Interviewer: What is the target, and where does the binder sit on it?

Designer: It is a PadR family transcriptional regulator from Actinomycetes. The site spans helices, strands and loops, mixing exposed hydrophobic side chains with charged ones, many of them basic.

Interviewer: The target sequence is: MSTPLRRTPTLMSVLHVLTQSPEPLWGLAIIKKTGYPSGTIYPLLDRLENADLLTSEWEADNDRPGARRRLYRLSPTGETWAHEQLATQRQPAFRTTSQVATA

The starting design, a 90-residue minibinder, is: EPPPPGYEKIETDRGKYIFPMEFDEDTGKYEFFFRFESKKGNSYGFSHSAKYSPKEAEAFWEKAKEIFLKAKNREEAKKKFNELVKKFKQ

Predicted complex (target, then binder):
Amino acid sequence: MSTPLRRTPTLMSVLHVLTQSPEPLWGLAIIKKTGYPSGTIYPLLDRLENADLLTSEWEADNDRPGARRRLYRLSPTGETWAHEQLATQRQPAFRTTSQVATA
Amino acid sequence: EPPPPGYEKIETDRGKYIFPMEFDEDTGKYEFFFRFESKKGNSYGFSHSAKYSPKEAEAFWEKAKEIFLKAKNREEAKKKFNELVKKFKQ
Repeated sequence: MSTPLRRTPTLMSVLHVLTQSPEPLWGLAIIKKTGYPSGTIYPLLDRLENADLLTSEWEADNDRPGARRRLYRLSPTGETWAHEQLATQRQPAFRTTSQVATA
Repeated sequence: EPPPPGYEKIETDRGKYIFPMEFDEDTGKYEFFFRFESKKGNSYGFSHSAKYSPKEAEAFWEKAKEIFLKAKNREEAKKKFNELVKKFKQ
């Protein structure tokens, strides 16, 4: 099981930003809010989407200049998962994951 | 008419390509990131930031996508990408 979704500072920052946002976000917005560069953010967004933790859609037609944005949001599964990841982050880094081992 | 898409993801037998194009309203620049990830996990990518009109940005993005899709390796992609950037410099 070679999953690229390790609890890195990058992942936790992206989950924090996505869970705090009342609206879907585009890639550049996530880059600016997290402070991580595009070369780190876009591959992570792709991995999250491939795992069905994130979905994306084109923004609705609008008068804004430039190309339409690809808007990202956590999927229902991704919301639950993200909140679980962030809950363990609130504790010091050396706490075990809070997932029940019997599960 | 809706503005053209600023994101494309393409999977081929060689690997995965990710081509975002974003407009940064704070700086007035288009931000481009072109990335290839091989099936073995090797990857390369190039970025470019410039003040283009929407039409120029779309043209650059489409041409850069073609370069990545046709390039045989990183060195060829890099050379052609740099040439494209130079041609679009004003």

What kind of evidence are we discussing?

Designer: Every structure and outcome is computed from predictions of the binding interface, not measured.

Interviewer: The first step is D24W, in the binder's second strand. What happens?

Designer: Predicted binding is greatly reduced. Binder D24 lies against target L28 and forms a salt bridge with target K32, whereas the tryptophan variant cannot be placed reliably on the target. Lost charge pairing, added bulk or both may be responsible. The starting design remains the current lead.

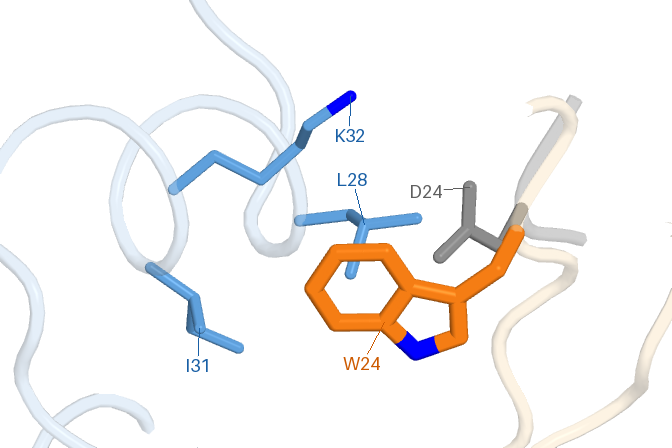
D24W beside target L28, I31 and K32, with the old side chain gray, the new one orange and target residues blue. Dashes in these pictures mark polar contacts in a single prediction; only those that persist from model to model count as bonds in the text.

Interviewer: What about P5K/W61F, in the binder's N-terminal loop and first helix?

Designer: The pair outperforms the start in silico and becomes the current lead. Binder P5 rests on target W58, but K5 has no consistent partner, nor does either aromatic residue at position 61. Elsewhere, binder Y7 gains a hydrogen bond to target Y72, and binder F33 leaves target G39. These shifts do not clearly explain the gain, and neither substitution can be credited alone.

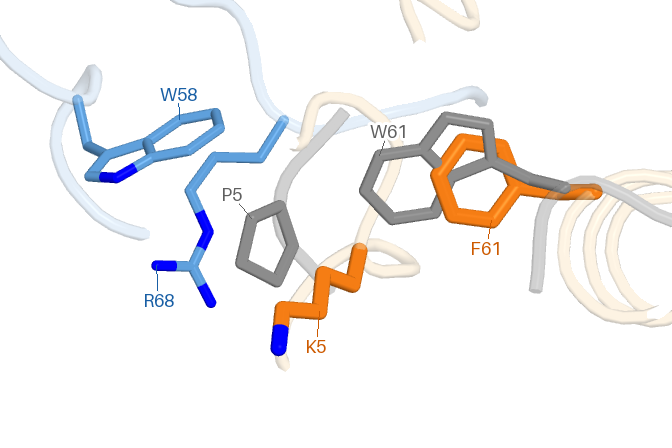
P5K/W61F, with target W58 and R68.

Interviewer: How does D24W fare on this new background?

Designer: It is again a far poorer predicted binder and is dropped. The aspartate's contacts with target L28 and K32 give way to an uncertain binding arrangement, reinforcing the inference that a small acid suits this spot better than a large ring.

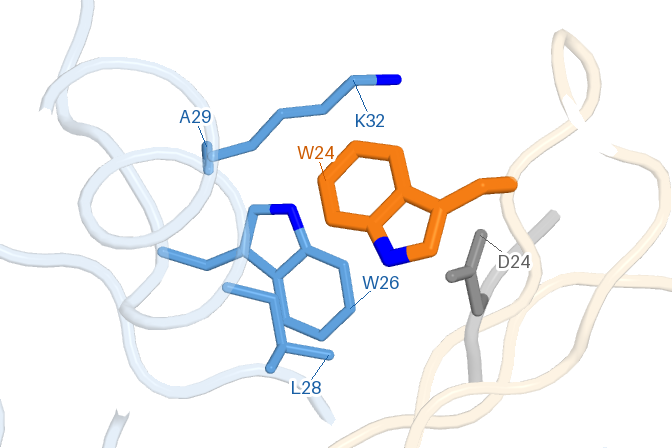
D24W, with target W26, L28, A29 and K32.

Interviewer: And P3K, in the N-terminal loop?

Designer: Predicted affinity is higher, so K3 is carried forward. The proline simply leans on target R68. Lysine keeps that contact and hydrogen bonds to target N62 and the backbone of target R64 and G66, while its own backbone bonds to target D61. Binder G6 also gains a backbone hydrogen bond with target R68. A long, flexible donor seems to suit this target loop, despite the nearby positive charge of R64.

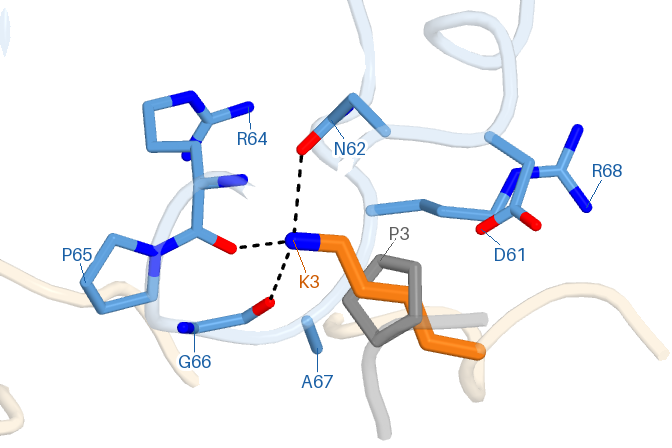
P3K, with target D61, N62 and R64 through R68.

Interviewer: What does P2Y do next door?

Designer: Predicted binding is essentially unchanged, and P2 stays. The proline only grazes target D61 and R68, and tyrosine finds no lasting contact. Other interactions shift: binder K9 gains a salt bridge with target E49, for instance, while binder G6 loses its backbone bond. The changes may offset one another.

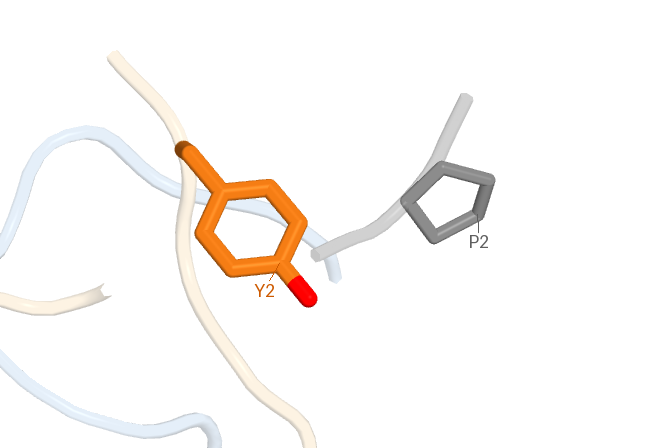
P2Y, with the old binder laid onto the new pose and no target residue close enough to draw.

Interviewer: And the same substitution farther along the loop, P4Y?

Designer: This gives a better predicted binder, which becomes the current lead. Both residues make a backbone hydrogen bond with target R68, so the benefit may be indirect, perhaps from releasing proline's constraint on the loop. Binder K3 now touches target A67, binder K5 meets target R68, and binder Y7 bonds to target Y72, although binder G6 loses its backbone bond.

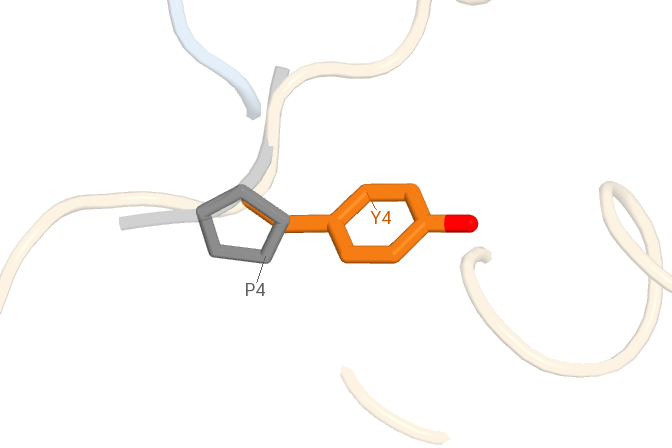
P4Y, with no target residue close enough to draw.

Interviewer: What comes of K3P/G6K, both in that loop?

Designer: It underperforms badly in silico and is discarded. No dependable complex emerges. Proline cannot supply K3's hydrogen bonds, and lysine adds bulk and positive charge where binder G6 skims target A67 and R68. Earlier designs dock with P3, which casts suspicion on G6K, but this step does not separate the two.

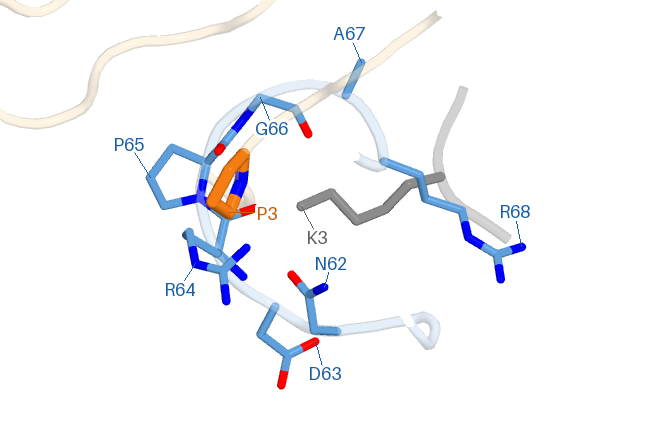
K3P, with the variant laid onto the earlier design's pose, beside target N62 through R68.

Interviewer: How about E1M/E22Y, at the N-terminus and in the second strand?

Designer: Predicted affinity is much lower, so neither is kept. Binder position 1 only brushes target D61 either way. Binder E22, however, hydrogen bonds to target Y42 and the backbone of target G27 and L28. Tyrosine lies against target W26 and Y42 without those bonds, and binder F33 and R35 lose contacts too. Losing a carboxylate suited to accepting backbone hydrogen bonds is the likely cause, though it is not isolated.

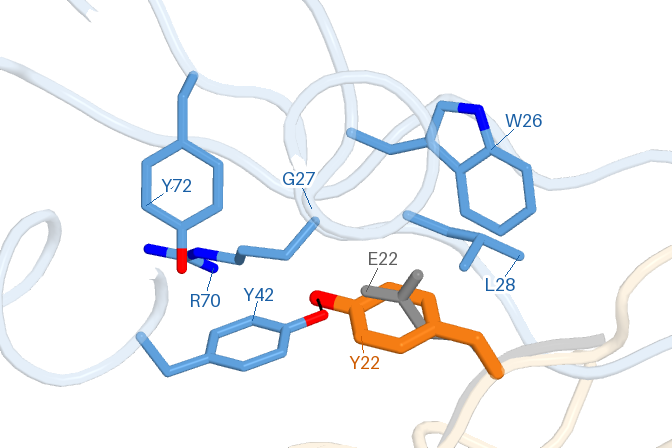
E22Y, with target W26, G27, L28, Y42, R70 and Y72.

Interviewer: Next is K16H/E25D, in the second strand and the loop after it. What changes?

Designer: Predicted binding is about the same, and the current lead stands. Binder K16's salt bridge with target D46 becomes a histidine hydrogen bond with some packing. Binder E25 pairs with target R64 and R69, while the shorter aspartate reaches only R69. Both positions keep a polar partner, which may be enough.

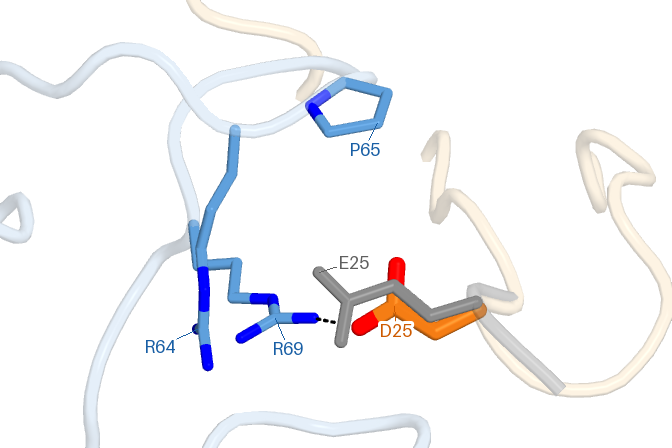
E25D, with target R64, P65 and R69.

Interviewer: And F23Y, in the second strand?

Designer: It performs comparably in silico, so F23 remains. Either ring sits against target P65 and G66, and the added hydroxyl finds no evident partner.

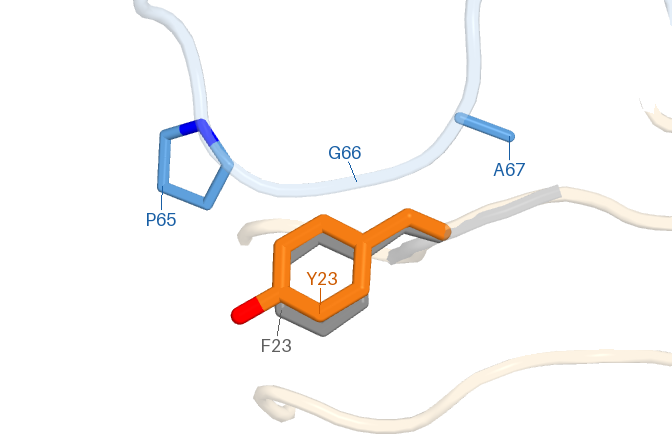
F23Y, with target P65, G66 and A67.

Interviewer: What happens with the loop substitutions K3R/G6F/D26L?

Designer: Predicted binding is sharply reduced, and all are rejected. The binder's placement becomes unreliable. Arginine may not reproduce K3's hydrogen bonds, phenylalanine may crowd the target loop beside binder G6, and leucine cannot form binder D26's salt bridge with target K32. Any of these could contribute.

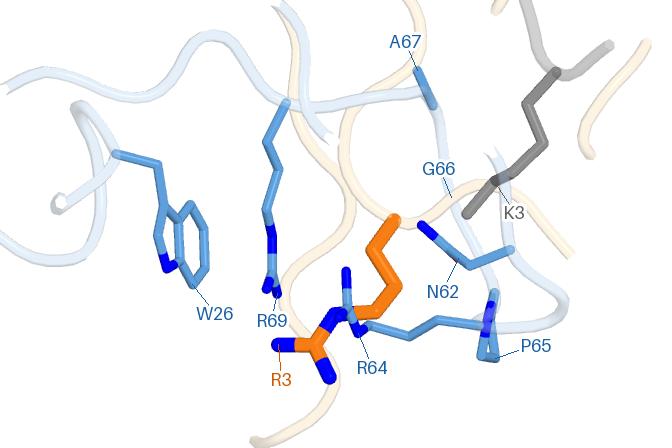
K3R, with the variant laid onto the earlier design's pose, near target W26, N62, R64 through A67, and R69.

Interviewer: What about R35Y, in the third strand?

Designer: Predicted binding is improved, making this the current lead. Arginine touches target G39 and P43, while tyrosine touches only P43. Binder F33 shifts from target L28 to G39, binder E31 settles against L28, and binder K3 loses target A67. Aromatic rings often stack well on proline, so tyrosine plausibly suits this uncharged patch of helix.

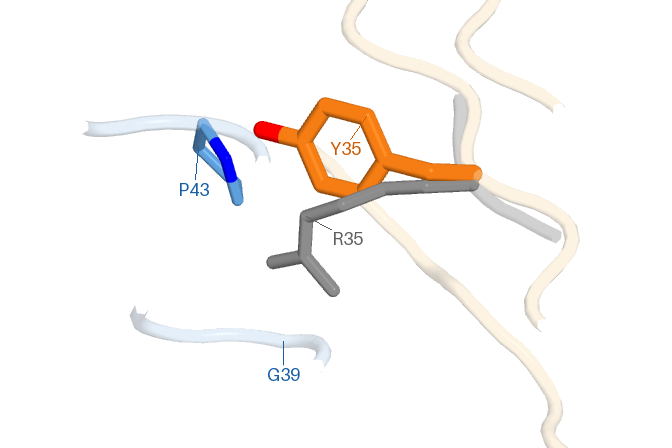
R35Y, with target G39 and P43.

Interviewer: And E1N/Y30N/E37W, at the N-terminus and in the third strand?

Designer: That is a poorer predicted binder and is set aside. Binder position 1 stays marginal. Binder Y30 covers target G66, a contact the smaller asparagine loses. Binder E37 is just within reach of target R47, whereas tryptophan rests on target P43. The new packing may fail to repay the lost ring, but the individual effects are unresolved.

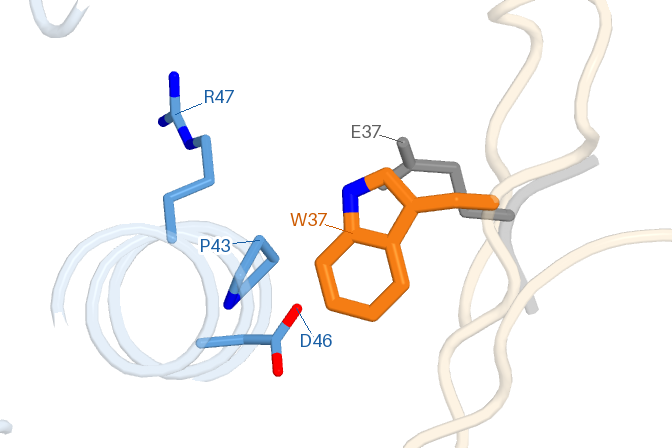
E37W, with target P43, D46 and R47.

Interviewer: How does S47T, in the fourth strand, compare?

Designer: Predicted affinity hardly moves, and S47 stays. Serine has no regular target contact, and threonine only skims target S38, suggesting a position at the edge of the interface.

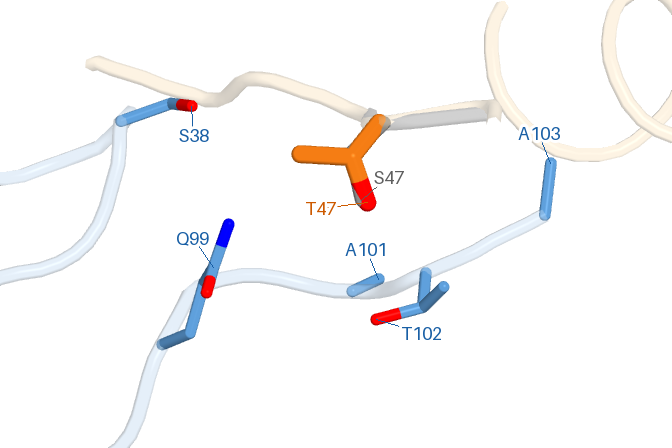
S47T, with target S38, Q99, A101, T102 and A103.

Interviewer: What does I18L do in the second strand?

Designer: It roughly matches the current lead in silico and is not adopted. Isoleucine contacts target Y42 and D46, while leucine keeps only D46, and binder Y7 loses its bond to target Y72. Those lost contacts appear dispensable here.

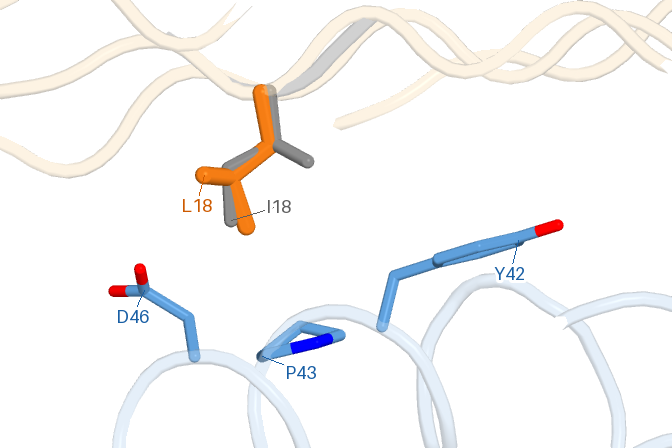
I18L, with target Y42, P43 and D46.

Interviewer: And N82D, in the second helix?

Designer: Predicted binding is effectively unchanged, so N82 is retained. Neither residue engages the target, which probably explains why the added charge matters little.

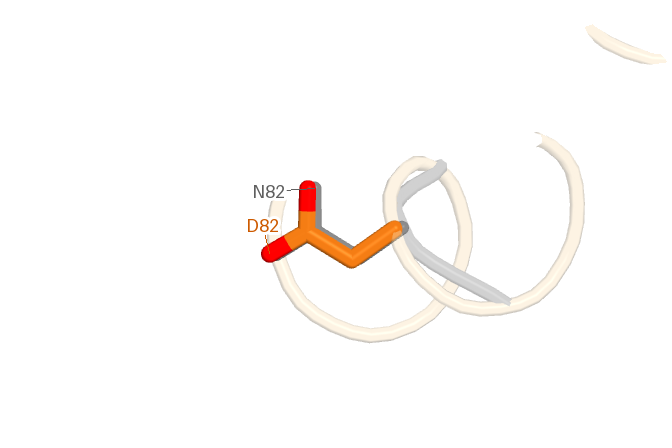
N82D, with no target residue close enough to draw.

Interviewer: What about I18L/F34L/K63E, across the second strand, third strand and first helix?

Designer: The combination outperforms the current lead in silico and replaces it. Binder L18 again keeps target D46 and loses Y42, while binder positions 34 and 63 have no stable target contact before or after. Binder K9 trades its salt bridge with target E49 for a hydrogen bond to target N50, and binder K5 and Y7 lose contacts with target R68 and Y72, respectively. Since I18L alone is neutral, the gain presumably needs at least one of its companions, but the contacts do not explain it.

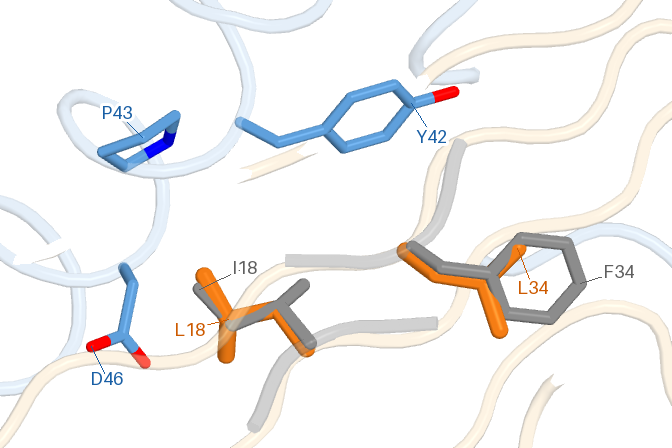
I18L/F34L, with target Y42, P43 and D46.

Interviewer: Which design is best overall?

Designer: The one carrying P3K/P4Y/P5K/I18L/F34L/R35Y/W61F/K63E, a far better predicted binder than the start, with a confidently modelled interface. Its sequence is: EPKYKGYEKIETDRGKYLFPMEFDEDTGKYEFFLYFESKKGNSYGFSHSAKYSPKEAEAFFEEAKEIFLKAKNREEAKKKFNELVKKFKQ

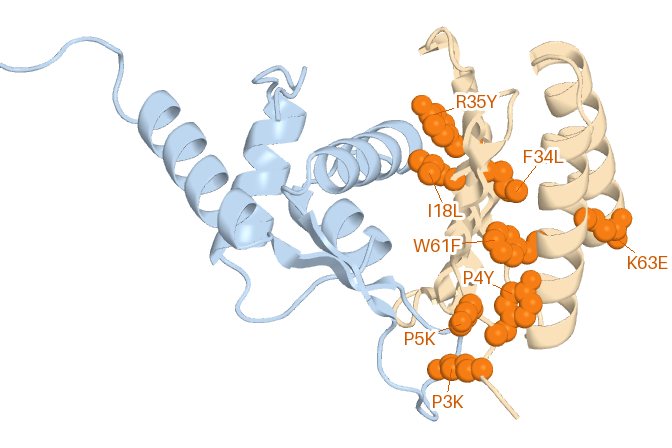
The whole final complex, with the target pale blue, the binder pale orange and side chains that differ from the start as orange spheres.

Interviewer: So what does this target want from a binder?

Designer: The predictions favor an N-terminal loop that hydrogen bonds along the target's loop. Lysine at binder position 3 reaches target N62 and the backbone of R64 and G66, while binder Y4 and G6 pair backbone to backbone with target R68.

They also favor an acidic stretch: binder E22 bonding to target G27, L28 and Y42, binder D24 and D26 pairing with target K32, and an acid at binder position 25 facing target R69. Target D46 takes basic or hydrogen-donating partners, here binder K9 and K16.

Aromatic rings supply much of the modelled packing: binder Y7 on target W58 and R70, binder F23 and Y30 around target G66, binder F33 on target S38, G39 and Y42, and binder Y35 on target P43. Conservative swaps at binder positions 18 and 23 are tolerated.

The clearest thing to avoid is tryptophan at binder position 24. With less certainty, because those substitutions come in groups, the predictions also disfavor enlarging binder G6, giving up the acids at 22 and 26, or removing the ring at 30.